Target, glycerol dehydrogenase from Oscillospiraceae: MRDGAQIILGAGRYIQTPGAAALAGREAKLFADRALVVAGRTAWEIAGPDVEKGLRESGVEYKVHPFSGFCSETTVGSIVADARTYGAKLVIGVGGGKCMDASKLAADRLGVRVVTVPTTAATCACYATVCIKYDDTGTPDCNEYCSQPVGAVLVDTELLSRRSPSRMLAAGIADAMAKYPEIDFSIRFVKGWDITIMPVSALQVAKSNTEKYFADAAESVRDVAAKRLTPVVDDILFTNLALTGLTSQLSSGSKQLAIAHGLYDAVSKLYKPQRARLLHGEIVSAGIPVQLAVNGYSEEYIEKNIRFLKELGTPTCISDLGIEPTGETLEAVLDFIFTNVGIDEPGLQRQIRKEFARVMK

Starting minibinder: SRRERTEALKELFRQALRRYRARRRALRAAGLSNDEIREELLENSPDVVIAVVAMVILAQQNGGIFDFREFE

Predicted starting complex, target first:
């Protein structure tokens, strides 16, 4: 579903409440009596008891398929094969963004629905229709889009506030903060992203999300660090997962130019040890000052964003990623960004190079 | 009825889209740049908000799929 007449909006069902992981059986039963549960090891330790209890109480037969690594053709193929052998008629994804994407893509290839149980708020993958594919080395390869919405998203607010590190929430906030400026950049520089209603709708949602984050995000991170579920945490979880997922869906119809996510891709390719120690949104965070500056936003607004990211504890420069901010690093990163994102206009390249100096420290 | 509510919602979206497009044409005729038009449409267009809400509800009623061709 892309730059055309049809897009996917929303999830089939969205449930955000303490204990939602235990509703997995009730929600699965709406689709099937037999499910493959795709779960990372840590995620299964955290959420597994609740998910299993729910499945057993609802009479849903299940098998657990361990997930590790990346959403790759190898990993997705393994899930599909296991589901076929077991006779699963539903996939249930339990974990973080890579697990969510692998679960969604496997379900799509099987022609079955997917139920998602996120164990981190670090991405909106549990809601979004896009799946980020990687090659087996951990380099982002391409995006694939599911042909159906997620059947049900189960956001367990007790789990996410008390059993997930606040670092995950902060990374999700930083990742989502890139949405507005990257969509705005794409509108300015990508034909077909002119001022039609779809990209402006995505900007409207992203603008509202940004205002919420400025107001409440730092408090939510402190609350989660203290293992407290509060109304502010509840709002920020909804913003990270549902509203950011909706923004992703509204913006999925056209090619996007994205400098902050371009930096993520470059680091994932060129600096694998550093990438292994960082979250997706932490790397994106370091690119946000460049994206804002290239967009021509005021210095006051750029500084406001940098202060906000520092308050969250997310990176704001290259050295914060554990990468030496040398001319060689700059050239390697820019060469990758220009090629991979598809930025070939020399004036725009010069502007990006100029503004990248902001984070070469 | 559900069918009547769906048709009313489609009409609400058509009207919001029509007003959005008319506003965009008027701003172009007034000589505003694309950047100025985008800022104006984002800040001062309740029709964008109406469109988002209508699109989401209509998609929910149609297996999660919103089809622009019906409104072109």

Every structure and binding outcome described here comes from computation, not from experiment.

## Step 1: R24→V + L41→V

Could you tell me whether R24→V + L41→V weakens or strengthens the binder's predicted grip?

Result: It strengthens it, and the pair enters the working design. In binder helix 1, V24 still rests against target I195 but gives up arginine's hydrogen bond to that backbone. Position 41, in helix 2, only grazes the target before and after. Binder Y20 also loses a hydrogen bond to target T196, so the contacts do not explain the gain.

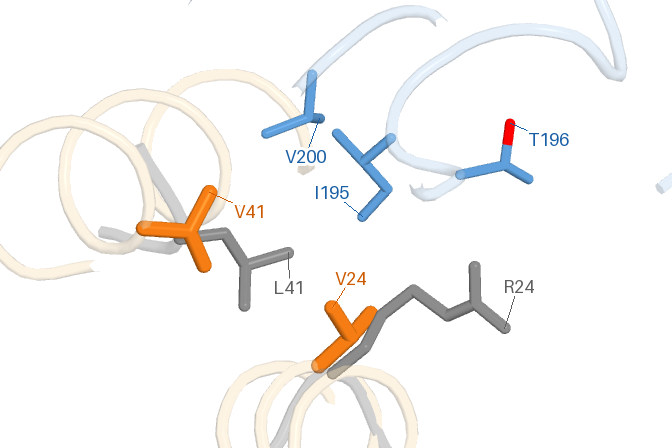
R24→V + L41→V near target I195, T196 and V200, with old side chains gray, new ones orange and target residues blue. Here and below, any dashes link polar atoms that lie close in one sampled model; a bond that most other predictions lack is treated as absent in the text.

## Step 2: V48→F + F68→I

May I ask whether V48→F + F68→I is bad news for modelled binding?

Result: Yes, it is, and the pair is dropped. In helix 3, the larger F48 adds target I197 to its contacts, while binder V52 loses target S201. Loop residue I68 keeps its backbone hydrogen bond to target A5 but leaves M1 and I197. Either mutation could be responsible.

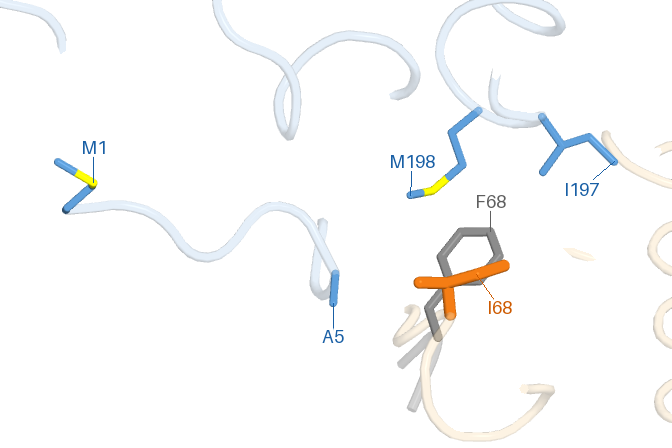
F68→I with target M1, A5, I197 and M198.

## Step 3: Y20→K + V52→A

Does Y20→K + V52→A make this a weaker binder in the prediction?

Result: Yes, far weaker, so neither stays. The ring of Y20, in helix 1, covers target I195, T196, I197 and V200. Lysine preserves the hydrogen bond to the I195 backbone but lies against I197 alone. In helix 3, A52 hardly reaches target S201, which valine meets well. Lost packing at both sites may contribute.

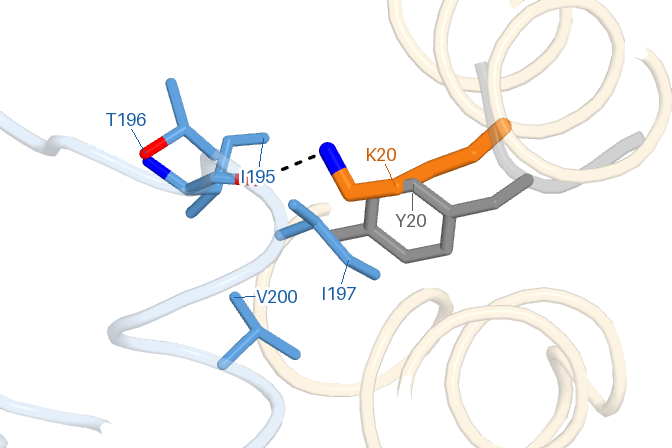
Y20→K with target I195, T196, I197 and V200.

## Step 4: V24→I + M55→L

Would you expect V24→I + M55→L to loosen or tighten the computed grip?

Result: It loosens it greatly, and the working design stands. Binder I24 still meets target I195, and L55, in helix 3, adds target L9 to M198. Elsewhere, binder Y20 loses target V200, and binder L42 loses packing with target Y180 and Q204, though it gains a hydrogen bond to the latter. The new shapes may shift the helices, but the contacts hardly explain so large a drop.

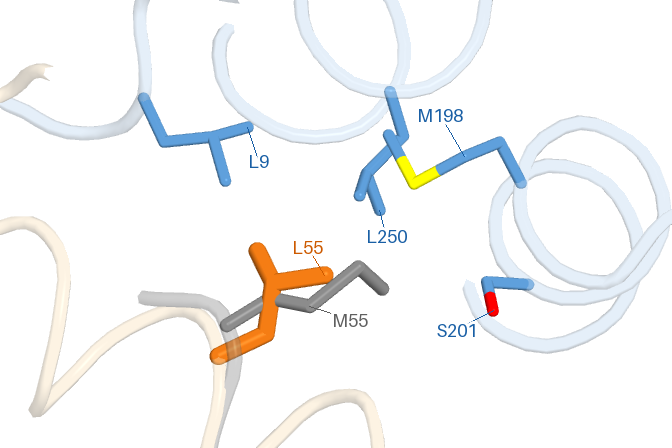
M55→L with target L9, M198, S201 and L250.

## Step 5: Y20→Q

Is Y20→Q bad news for predicted binding?

Result: Yes, and the mutation is discarded. Glutamine retains target I197 but loses I195, T196 and V200, along with the hydrogen bond to the I195 backbone. This largely nonpolar patch seems to suit a broad ring better than a flexible polar chain.

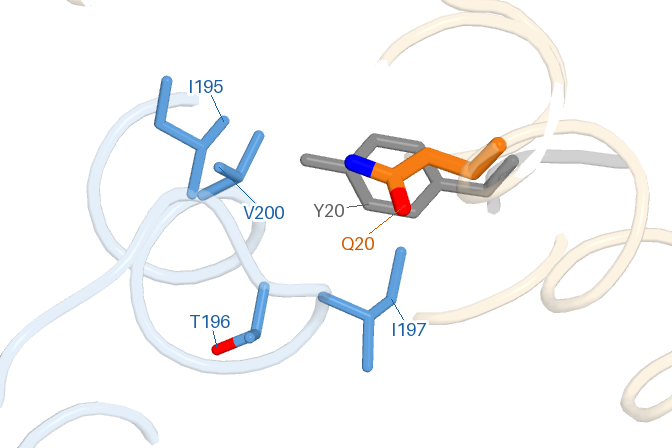
Y20→Q with target I195, T196, I197 and V200.

## Step 6: Y20→F + R38→L

Does Y20→F + R38→L give a weaker binder in the model?

Result: No, a stronger one, and both join the working design. F20 covers the same target residues as tyrosine, suggesting that the ring matters more than the hydroxyl's hydrogen bond. In helix 2, R38 forms a salt bridge with target D184 but sits near the positive R188. Leucine removes both interactions and nestles against target W193, I195 and L203. Less repulsion and a nonpolar fit plausibly help, though neither mutation is tested alone.

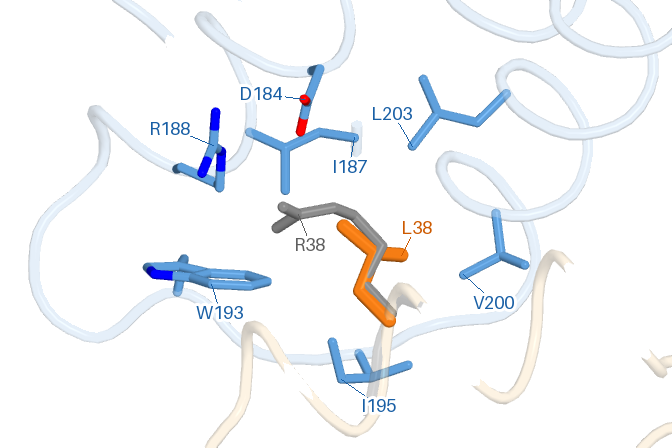
R38→L with target D184, I187, R188, W193, I195, V200 and L203.

## Step 7: N34→H

Could you say whether N34→H weakens or strengthens the predicted hold on the target?

Result: It strengthens it, and H34 is carried forward. In helix 2, N34 hydrogen-bonds to the backbone of target W193 and touches W193 and I195. Histidine instead bonds to target D184 and lies against I187, R188 and I195. A ring that can both pack and hydrogen-bond probably suits this mix of charged and nonpolar groups.

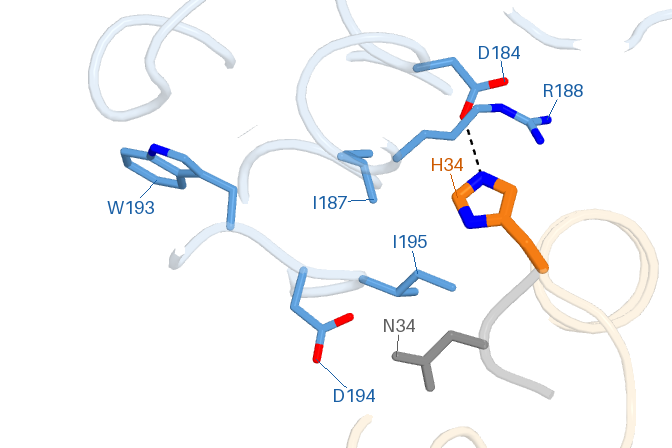
N34→H with target D184, I187, R188, W193, D194 and I195.

## Step 8: L42→M + F68→Y

May I ask whether L42→M + F68→Y is bad news for computed binding?

Result: Yes, it is, so both are set aside. L42, in helix 2, reaches target Y180, V200, L203, Q204 and K207, whereas methionine misses Y180 and V200. Binder Y68 gains packing with target A5 and M198, but binder H34 loses its bond to target D184. The losses along helix 2 may outweigh the loop's gains.

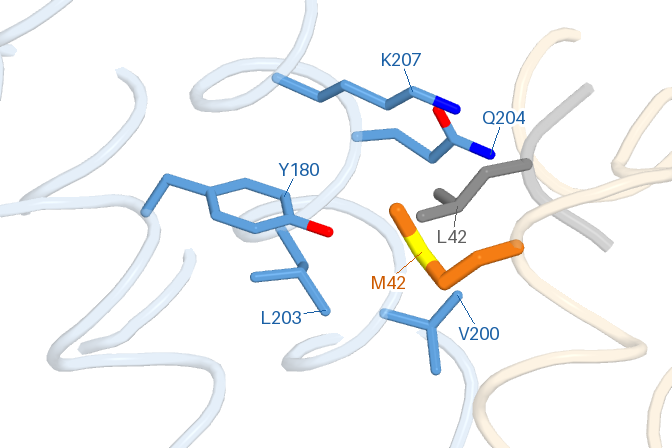
L42→M with target Y180, V200, L203, Q204 and K207.

## Step 9: I37→T

Does I37→T make the binder weaker by prediction?

Result: Yes, weaker, and isoleucine stays. Both side chains touch target I195 from helix 2, but the smaller, more polar threonine is probably a poorer partner for that hydrocarbon surface. The bond from binder H34 to target D184 also disappears.

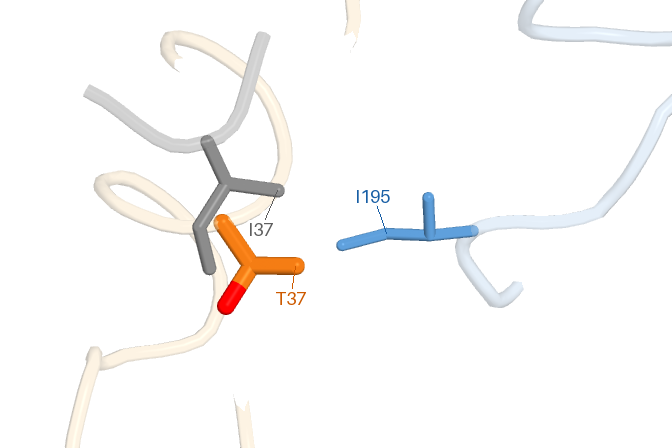
I37→T with target I195.

## Step 10: E39→D + R69→G

Would you say E39→D + R69→G weakens or strengthens the modelled grip?

Result: It weakens it, and neither is kept. In helix 2, D39 forms a salt bridge with target R188, where E39 has no lasting contact. Loop residue G69 gives up arginine's packing with target R2 and A5. Binder H34 also loses target D184, and binder V24 loses target I195. A new salt bridge need not improve the whole interface.

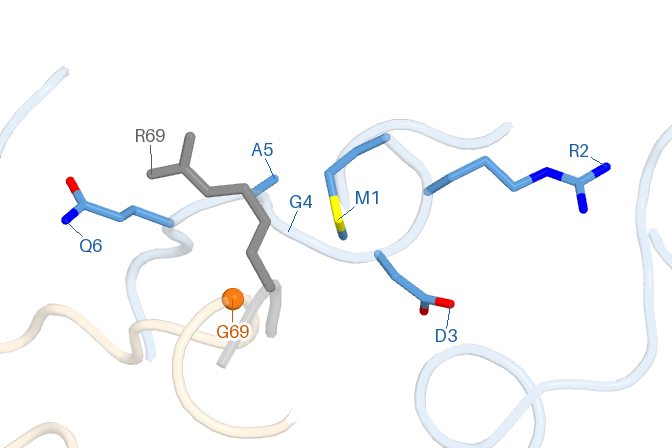
R69→G with target M1, R2, D3, G4, A5 and Q6.

## Step 11: R69→G

Is R69→G on its own bad news for predicted binding?

Result: No, neither good nor bad, and the working design keeps R69. Glycine only brushes target A5, while binder R21 and F68 pick up contacts with target D3. The R69 side chain appears dispensable, which points to E39→D, alone or in combination, as the trouble in step 10.

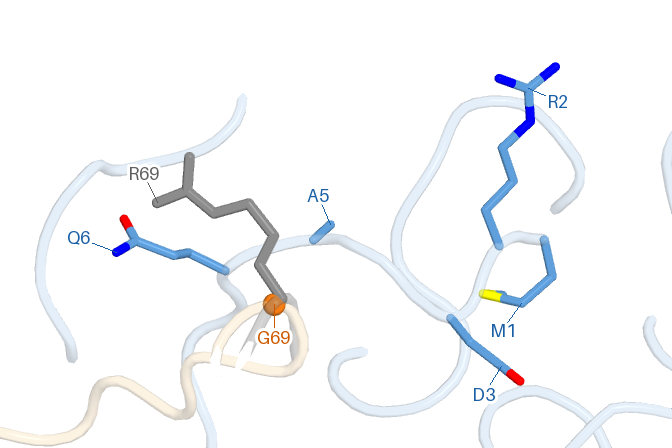
R69→G with target M1, R2, D3, A5 and Q6.

## Step 12: R25→A

Does R25→A make this a weaker binder in the model?

Result: No, predicted binding is essentially unchanged, and R25 remains. Neither side chain at this helix 1 position makes lasting contact with the target, which probably explains the indifference.

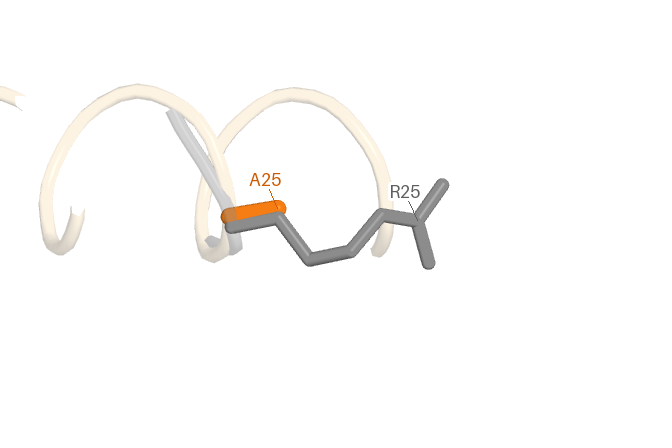
R25→A, with no target residue close enough to draw.

## Step 13: L42→M + S45→N

Could you tell me whether L42→M + S45→N loosens or tightens the predicted grip?

Result: It loosens it, so the pair is dropped. Binder M42 again misses target Y180 and V200, and here also loses the backbone hydrogen bond to Q204. Loop position 45 has no steady target partner either way. Together with step 8, this casts suspicion on methionine, although neither step isolates it.

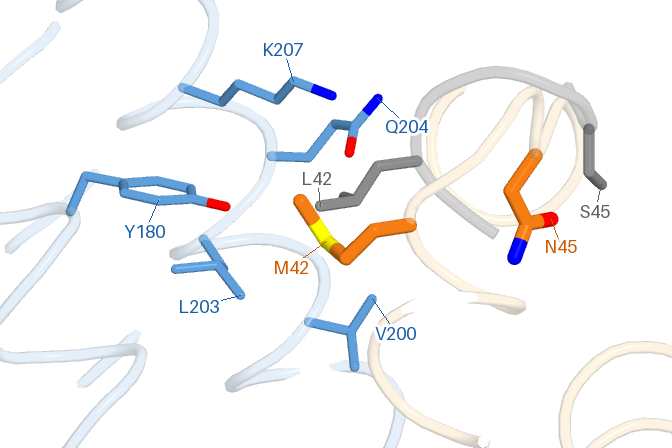
L42→M + S45→N with target Y180, V200, L203, Q204 and K207.

## Step 14: L17→F + F66→N

May I ask whether L17→F + F66→N is bad news for modelled binding?

Result: Yes, very bad news, and both are discarded. In helix 1, F17 meets target I197 as leucine does. F66, in the binder's strand, pairs backbone to backbone with target I7 and sets its ring against I7 and L9, whereas N66 merely skims I7. Losing this anchor is the likelier cause, though F17 may contribute.

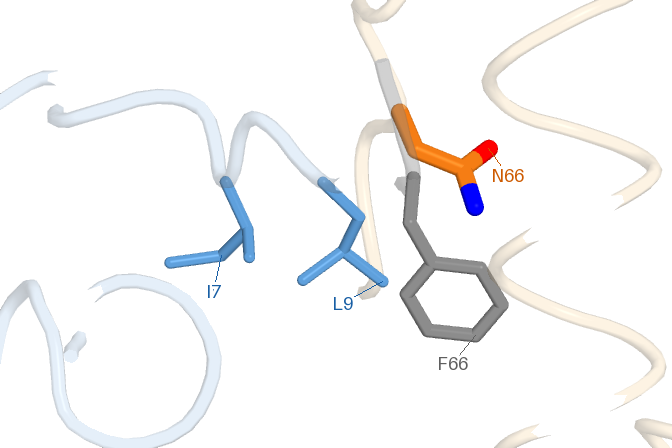
F66→N with target I7 and L9.

## Step 15: D67→N

Does D67→N give a weaker binder in the prediction?

Result: No, computed binding is about the same, and D67 stays. Both residues lie against target Q6 from the binder's strand, so the negative charge seems unimportant there.

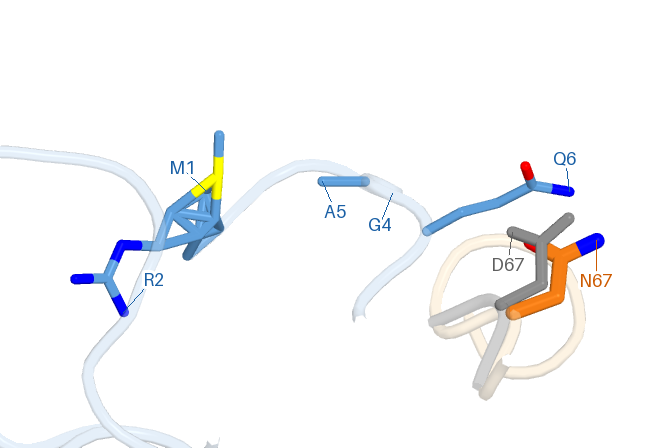
D67→N with target M1, R2, G4, A5 and Q6.

## The final design

The best design is the working design from step 7. It carries Y20→F + R24→V + N34→H + R38→L + L41→V and is predicted to bind far better than the start, with a confidently modelled interface.

Final sequence: SRRERTEALKELFRQALRRFRARVRALRAAGLSHDEILEEVLENSPDVVIAVVAMVILAQQNGGIFDFREFE

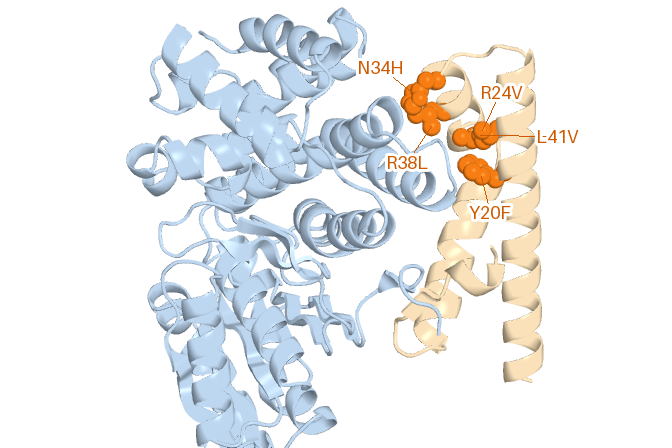
The whole final complex, with the target pale blue, the binder pale orange and side chains that differ from the start as orange spheres.

## What this target wants

The predictions favor nonpolar cover over target I195, I197, V200 and L203. In the binder, that means an aromatic ring at 20, isoleucine at 37 and probably leucine at 38 and 42. Valines at 24 and 41 are favored as a pair. Beside target D184 and R188, the models prefer histidine at binder position 34, whose hydrogen bond to D184 vanishes in several variants with weaker predicted binding.

A second anchor appears to be the backbone pairing of binder G64, F66 and F68 with target L9, I7 and A5, supported by the ring of F66. Binder positions 25, 67 and 69 tolerate the mutations tried.

The predictions disfavor a flexible polar side chain at binder position 20 and threonine at 37. With less certainty, because these mutations come in pairs, they also argue against D39, M42 and N66, and against combining F48 with I68 or I24 with L55.